Client: Which surface of the target does this minibinder cover? The target is a type II toxin-antitoxin system RelE/ParE family toxin from Sphingomonas sp.

Target sequence: MKIVWTPVAEVDRDRIWMFLAEQSVVGADKVEARLHQRLESLRGVPRQGRPIAEGRRELSIPDIQLRVIYRIAPEENAVRILRLWSTRQNREGP

Starting binder, our first baseline: MDFDDFDDLDEETARKYARRILKQIREEGKDNPELAEAAYERVRRYFSNKKFLDAILEVLREL

Backbone model:
């Protein structure tokens, strides 16, 4: 399966990078590399994220404090990345 | 769940964040011009897409 990013998810990714890069550009790049590595596992094991509402799934990546909202689109042979969510920004998480 | 940091930036806050990030790029890019160039382009693209081009230009003049 291929990984397809929605425009909204690309904005989320850039926003998270900006937040992290305020502390360290190298650090922000490392987090993004770890994110991409984790997303590669979705290509082989797309159902590993927990099911949530509206046919979506949530993949938690606690070592970089990110959650990925995605949908499996078998008709496109794709995993569609819908949103990224970060707990690092001093928000009360779920 | 709401994200308030970068989602609802006003121009003053955007300028503040741009200054901090651009300073980090300059510091960490001293010995790595490819890292600096890639990071700079990403910052410029992001803030241009948020209609903060004037704020970015002002911050660049200060640095």

Consultant: Mainly a helical stretch from R13 to E32, where the target's hydrophobic W17, M18, F19 and V25 lie among charged residues. The binder covers it with two helices and its N-terminal loop. All structures and outcomes here are computed, not measured.

Client: If F3V/A39H goes into the binder, is the complex more or less stable?

Consultant: Far less stable, by prediction. In the baseline, loop residue F3 rests on target S86, and A39 in helix 2 on target W17. The mutant has no reliable placement, so contacts cannot say which change is responsible.

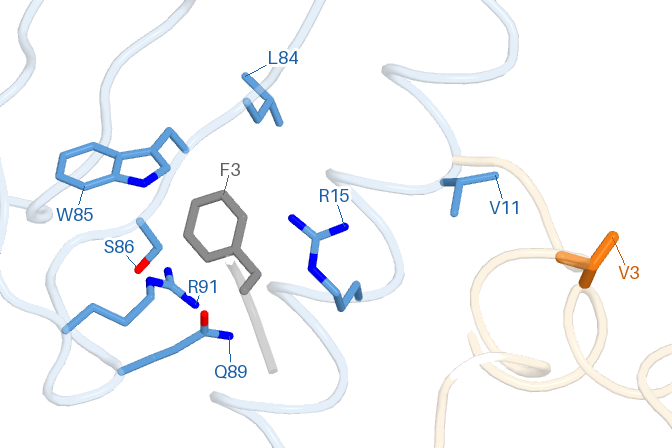
F3V laid onto the baseline pose near target R15 and S86, with the old side chain gray, the new one orange and target residues blue. Only one of the repeated predictions is pictured each time, with dashes for its possible hydrogen bonds; the text follows the consensus of the predictions, so the two can differ.

Client: Does the D2S/Y17F mutant lose affinity?

Consultant: No, predicted affinity is preserved. In helix 1, Y17 only grazes target E22, while phenylalanine lies against both M18 and E22. Loop position 2 stays peripheral. The added packing brings no net gain, so the baseline stays.

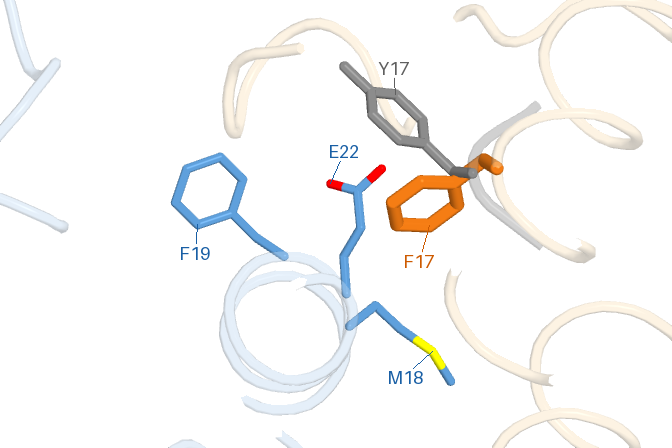
Y17F beside target M18, F19 and E22.

Client: Q24L/E28M would impair recognition of the target. True?

Consultant: True, severely so in the prediction, with no dependable pose. In the baseline's helix 1, Q24 hydrogen-bonds to the backbone of target Q23, and E28 to target S24 and the V25 and V26 backbone. Hydrophobic replacements cannot keep those bonds, a plausible cause.

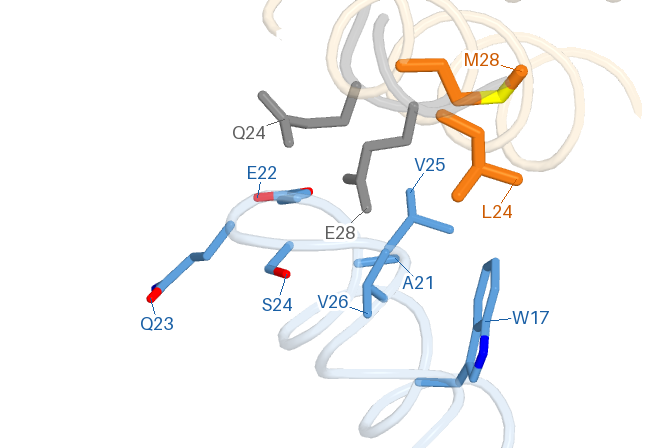
Q24L/E28M with target Q23, S24, V25 and V26.

Client: Evaluate the effect of M1V/Q24M on affinity.

Consultant: Predicted affinity decreases sharply, and no clear binding mode emerges. The changes shorten the terminal residue that touches target P94 and remove the amide that bonds to target Q23. Either could contribute.

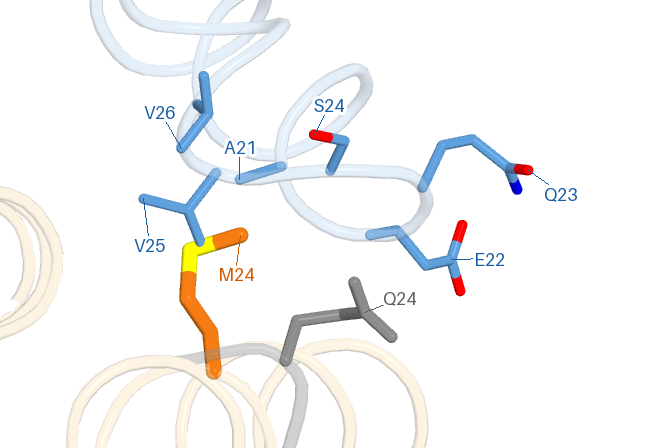
Q24M laid onto the baseline pose near target E22, Q23 and S24.

Client: Describe how predicted affinity responds to D4Q/R20L.

Consultant: It falls steeply, leaving no trustworthy pose. Loop residue D4 has no lasting target contact, whereas R20 in helix 1 lies against target E22 and forms a salt bridge with it. That makes R20L the likelier cause, though it is not isolated.

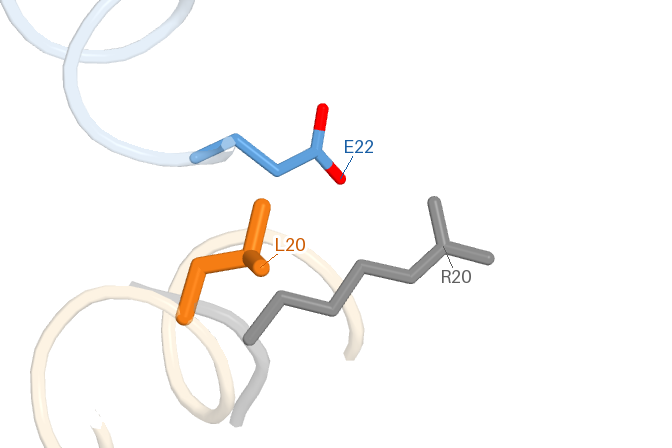
R20L laid onto the baseline pose beside target E22.

Client: With D2N/Y46F, is the complex more or less stable?

Consultant: About equally stable, as modelled, so neither change is kept. Y46 in helix 2 sits against target D14, R15 and M18. Phenylalanine retains D14 and M18, while binder F3 picks up R15 and N2 makes no steady contact. The tyrosine hydroxyl appears dispensable.

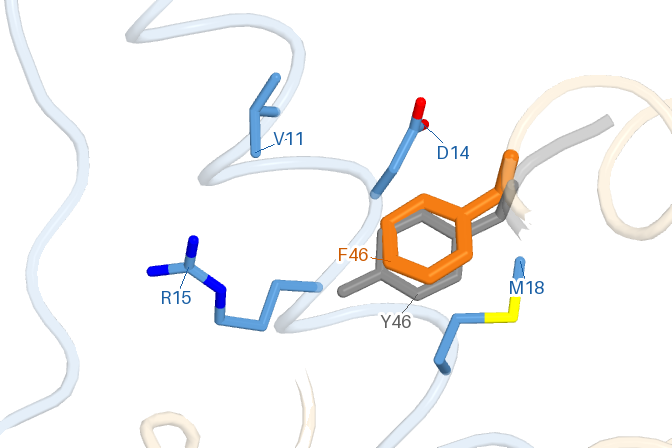
Y46F with target D14, R15 and M18.

Client: Does F6E/K50Q lose affinity?

Consultant: Yes, predicted affinity is lost. Loop residue F6 covers target R15, M18 and F19, but glutamate merely brushes R15. The binder's D7 also loses its salt bridge to R15, and F3 leaves target S86. Position 50 in helix 2 has no steady contact either way, so losing the ring probably unsettles the loop.

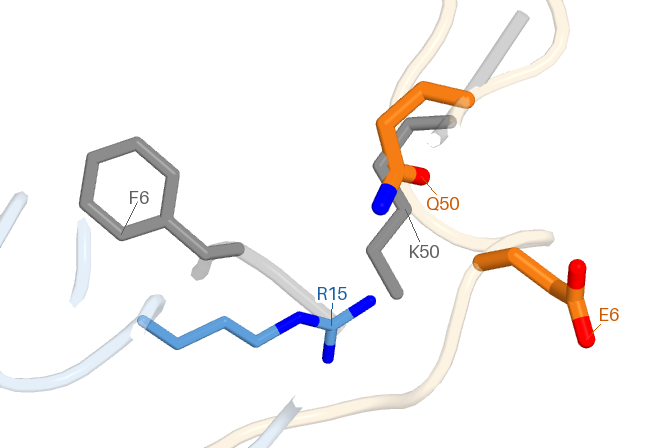
F6E/K50Q near target R15, with the old binder laid onto the new pose.

Client: D2K/E28K would impair recognition. True?

Consultant: True, predicted recognition is badly impaired, with no credible placement. D2 hardly reaches target R91, but E28 accepts hydrogen bonds from the target backbone at V25 and V26, the start of a helix. Such a site generally suits a carboxylate, and lysine probably cannot fill that role.

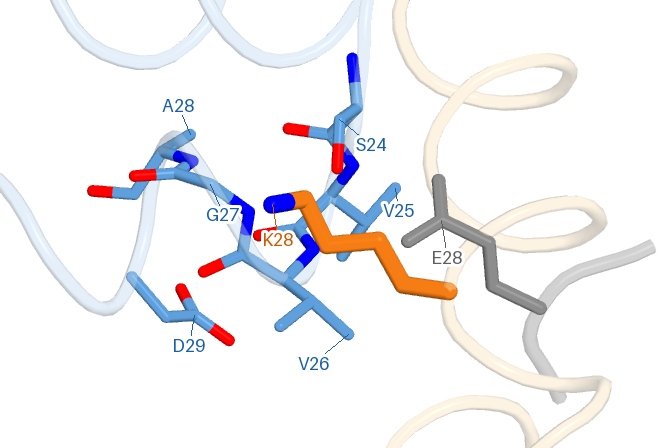
E28K laid onto the baseline pose near target S24, V25 and V26.

Client: Evaluate the effect of Q24N/A39H/Y46F.

Consultant: Predicted affinity increases, and this becomes the baseline. The shorter N24 bonds to the backbone of target A21 and E22 instead of Q23. H39 keeps target W17, reaches V25 and hydrogen-bonds to D29, while F46 holds tyrosine's contacts. Binder L35 lets go of V25. The new hydrogen bonds may explain the gain, but no change earns credit alone. A39H also appeared in the poor F3V mutant, so its company matters.

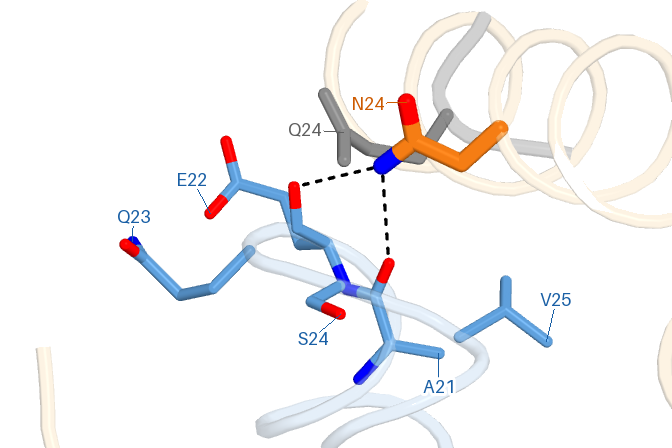
Q24N with target A21, E22 and Q23.

Client: Describe what D5A/H39E does to predicted affinity.

Consultant: It falls a long way. Glutamate at 39 still touches target V25 but loses W17 and the bond to D29, whose negative charge may repel it. Loop position 5 has no stable contact before or after, which points toward H39E.

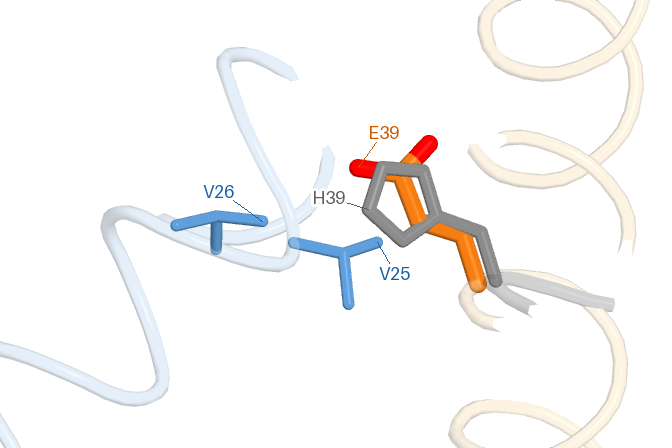
H39E near target V25 and V26, with the old binder laid onto the new pose.

Client: If G29F/K51G goes in, is the complex more or less stable?

Consultant: Far more stable, by prediction, and both changes join the baseline. Glycine 29 in helix 1 offers no steady contact, whereas phenylalanine covers target V25 and V26. Binder I25 now meets V25 too, and V43 meets target W17, although R20 loses its salt bridge. Loop position 51 stays off the interface. Burying the valines is the likely benefit, though K51G may contribute.

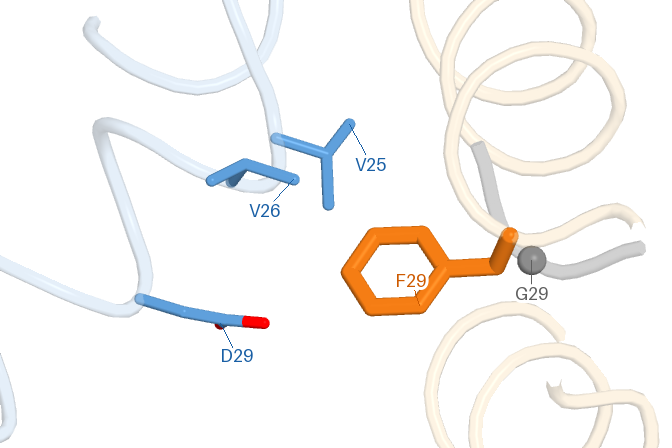
G29F with target V25, V26 and D29.

Client: Does F3H/F46P lose affinity?

Consultant: Yes, the predicted loss is large. In this baseline F3 lies on target R15 and F19, and F46 on D14, R15 and M18. Neither replacement holds a contact, and proline may also distort helix 2. Binder F47 and F52 pick up D14 and M18, evidently without compensating.

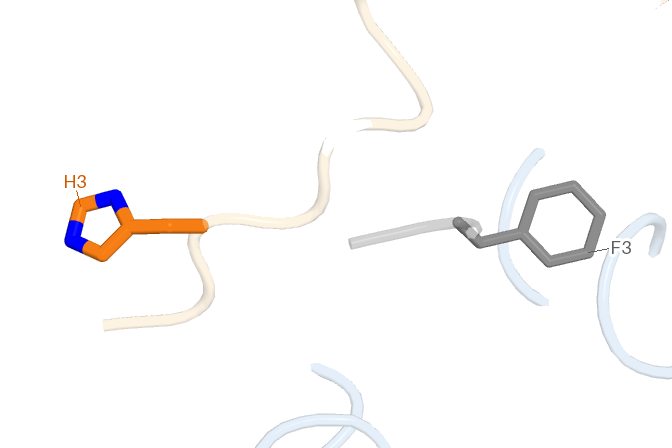
F3H with the old binder laid onto the new pose and no target residue near enough to draw.

Client: I21Q/N24F/R42Y would impair recognition. True?

Consultant: True, it is expected to suffer greatly, and no reliable pose remains. I21 in helix 1 nestles against target M18, A21 and E22. R42 in helix 2 forms salt bridges with target D14 and E32 and leans on W17. The mutant gives up that hydrophobic side chain, that charge and the N24 amide together, so their costs cannot be separated.

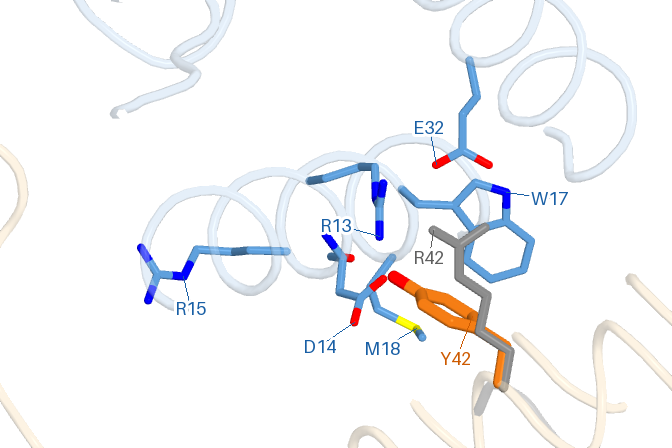
R42Y laid onto the baseline pose near target D14, W17 and E32.

Client: Evaluate the effect of N24H/I25L/E28A.

Consultant: Computed affinity decreases greatly. H24 keeps the backbone bond to target E22 but not A21, and L25 still meets target V25. Alanine at 28 loses the backbone bonds to V25 and V26, while binder F29 slips off V26 and H39 off V25. This fits an anchoring role for E28 without proving it.

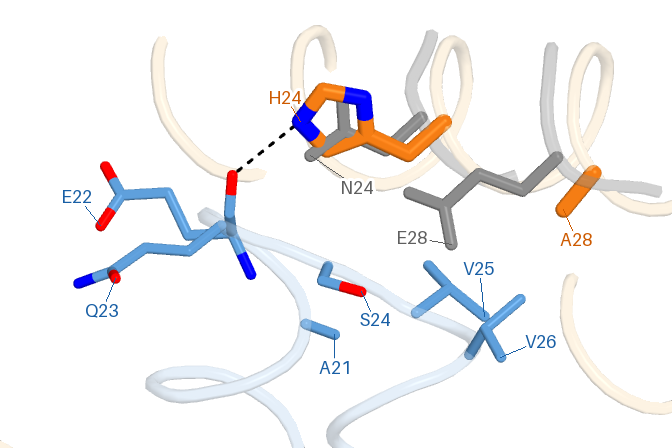
N24H/E28A with target A21, E22, V25 and V26.

Client: Describe the shift in predicted affinity with I21V/N24M.

Consultant: It falls. V21 touches the same target residues as isoleucine, with less bulk. M24 trades the backbone bonds at target A21 and E22 for contact with V25. Lost hydrogen bonding, looser packing or both may outweigh the return of R20's salt bridge.

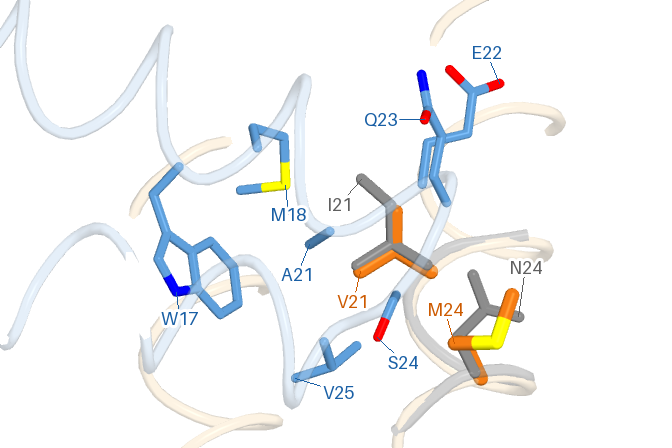
I21V/N24M with target M18, A21, E22 and V25.

Client: Would I25L/F46W make the complex more or less stable?

Consultant: Less stable, as modelled. L25 still contacts target V25, W46 still covers D14, R15 and M18, and binder E28 even gains a bond to target S24. The contacts do not explain the decline; a poorer fit in shape is one possibility.

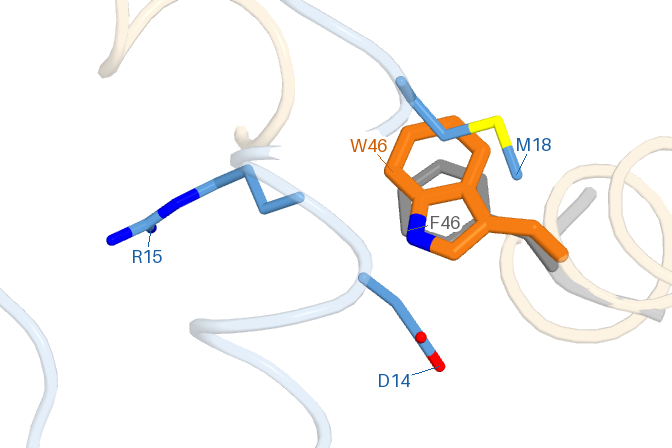
F46W with target D14, R15 and M18.

Client: Does R20K/F47R lose affinity?

Consultant: Yes, a loss is predicted. Lysine rests on target E22 as arginine does, and position 47 in helix 2 loses only a faint touch on target M18. The interface offers little explanation, though swapping a ring for a charge might disturb the binder's own packing.

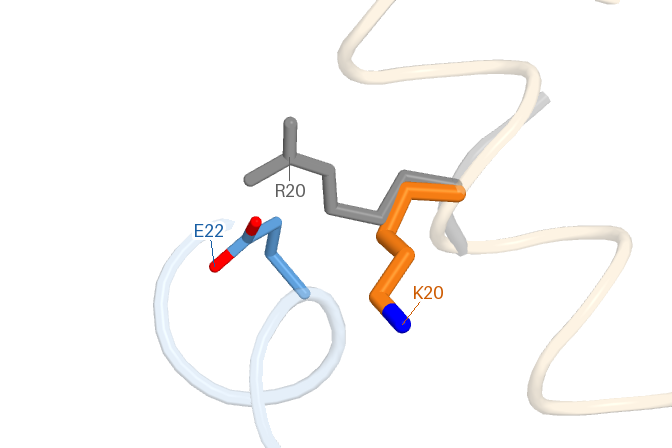
R20K beside target E22.

Client: Which design comes out best overall?

Consultant: The one carrying Q24N/G29F/A39H/Y46F/K51G. It is predicted to bind far better than the start, with a confidently modelled interface.

Final sequence: MDFDDFDDLDEETARKYARRILKNIREEFKDNPELAEAHYERVRRFFSNKGFLDAILEVLREL

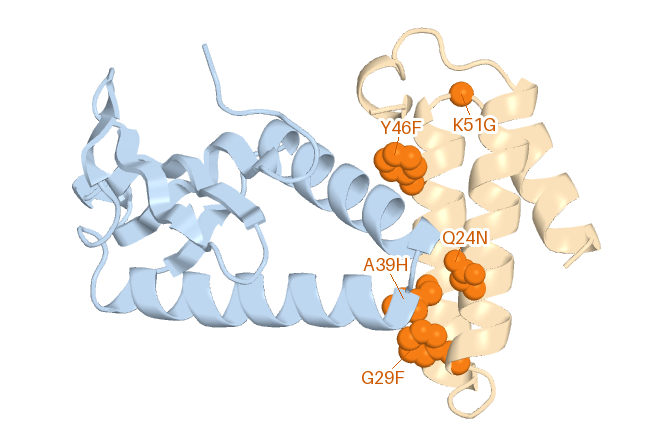
The whole final complex, with the target pale blue, the binder pale orange and side chains that differ from the start as orange spheres.

Client: What does this target want from a binder?

Consultant: The predictions favor hydrophobic cover combined with well-placed polar groups. On binder helix 1, that means isoleucine at 21 against target M18 and A21, isoleucine at 25 against V25, and phenylalanine at 29 over V25 and V26. A short amide at 24 and a carboxylate at 28 engage the target backbone, and arginine at 20 lies along E22.

On helix 2, they favor histidine at 39 for target W17 and D29, arginine at 42 for D14 and E32, valine at 43 for W17 and M18, and phenylalanine or tyrosine at 46 over D14 and M18. In the loop, phenylalanine at 3 covers target R15 and F19.

They argue against hydrophobic residues at 24, removing the carboxylate at 28, an acid at 39, proline or tryptophan at 46, and giving up arginine at 20 or phenylalanine at 3, 6 or 47. Because every mutant combines changes, each of these preferences remains an inference.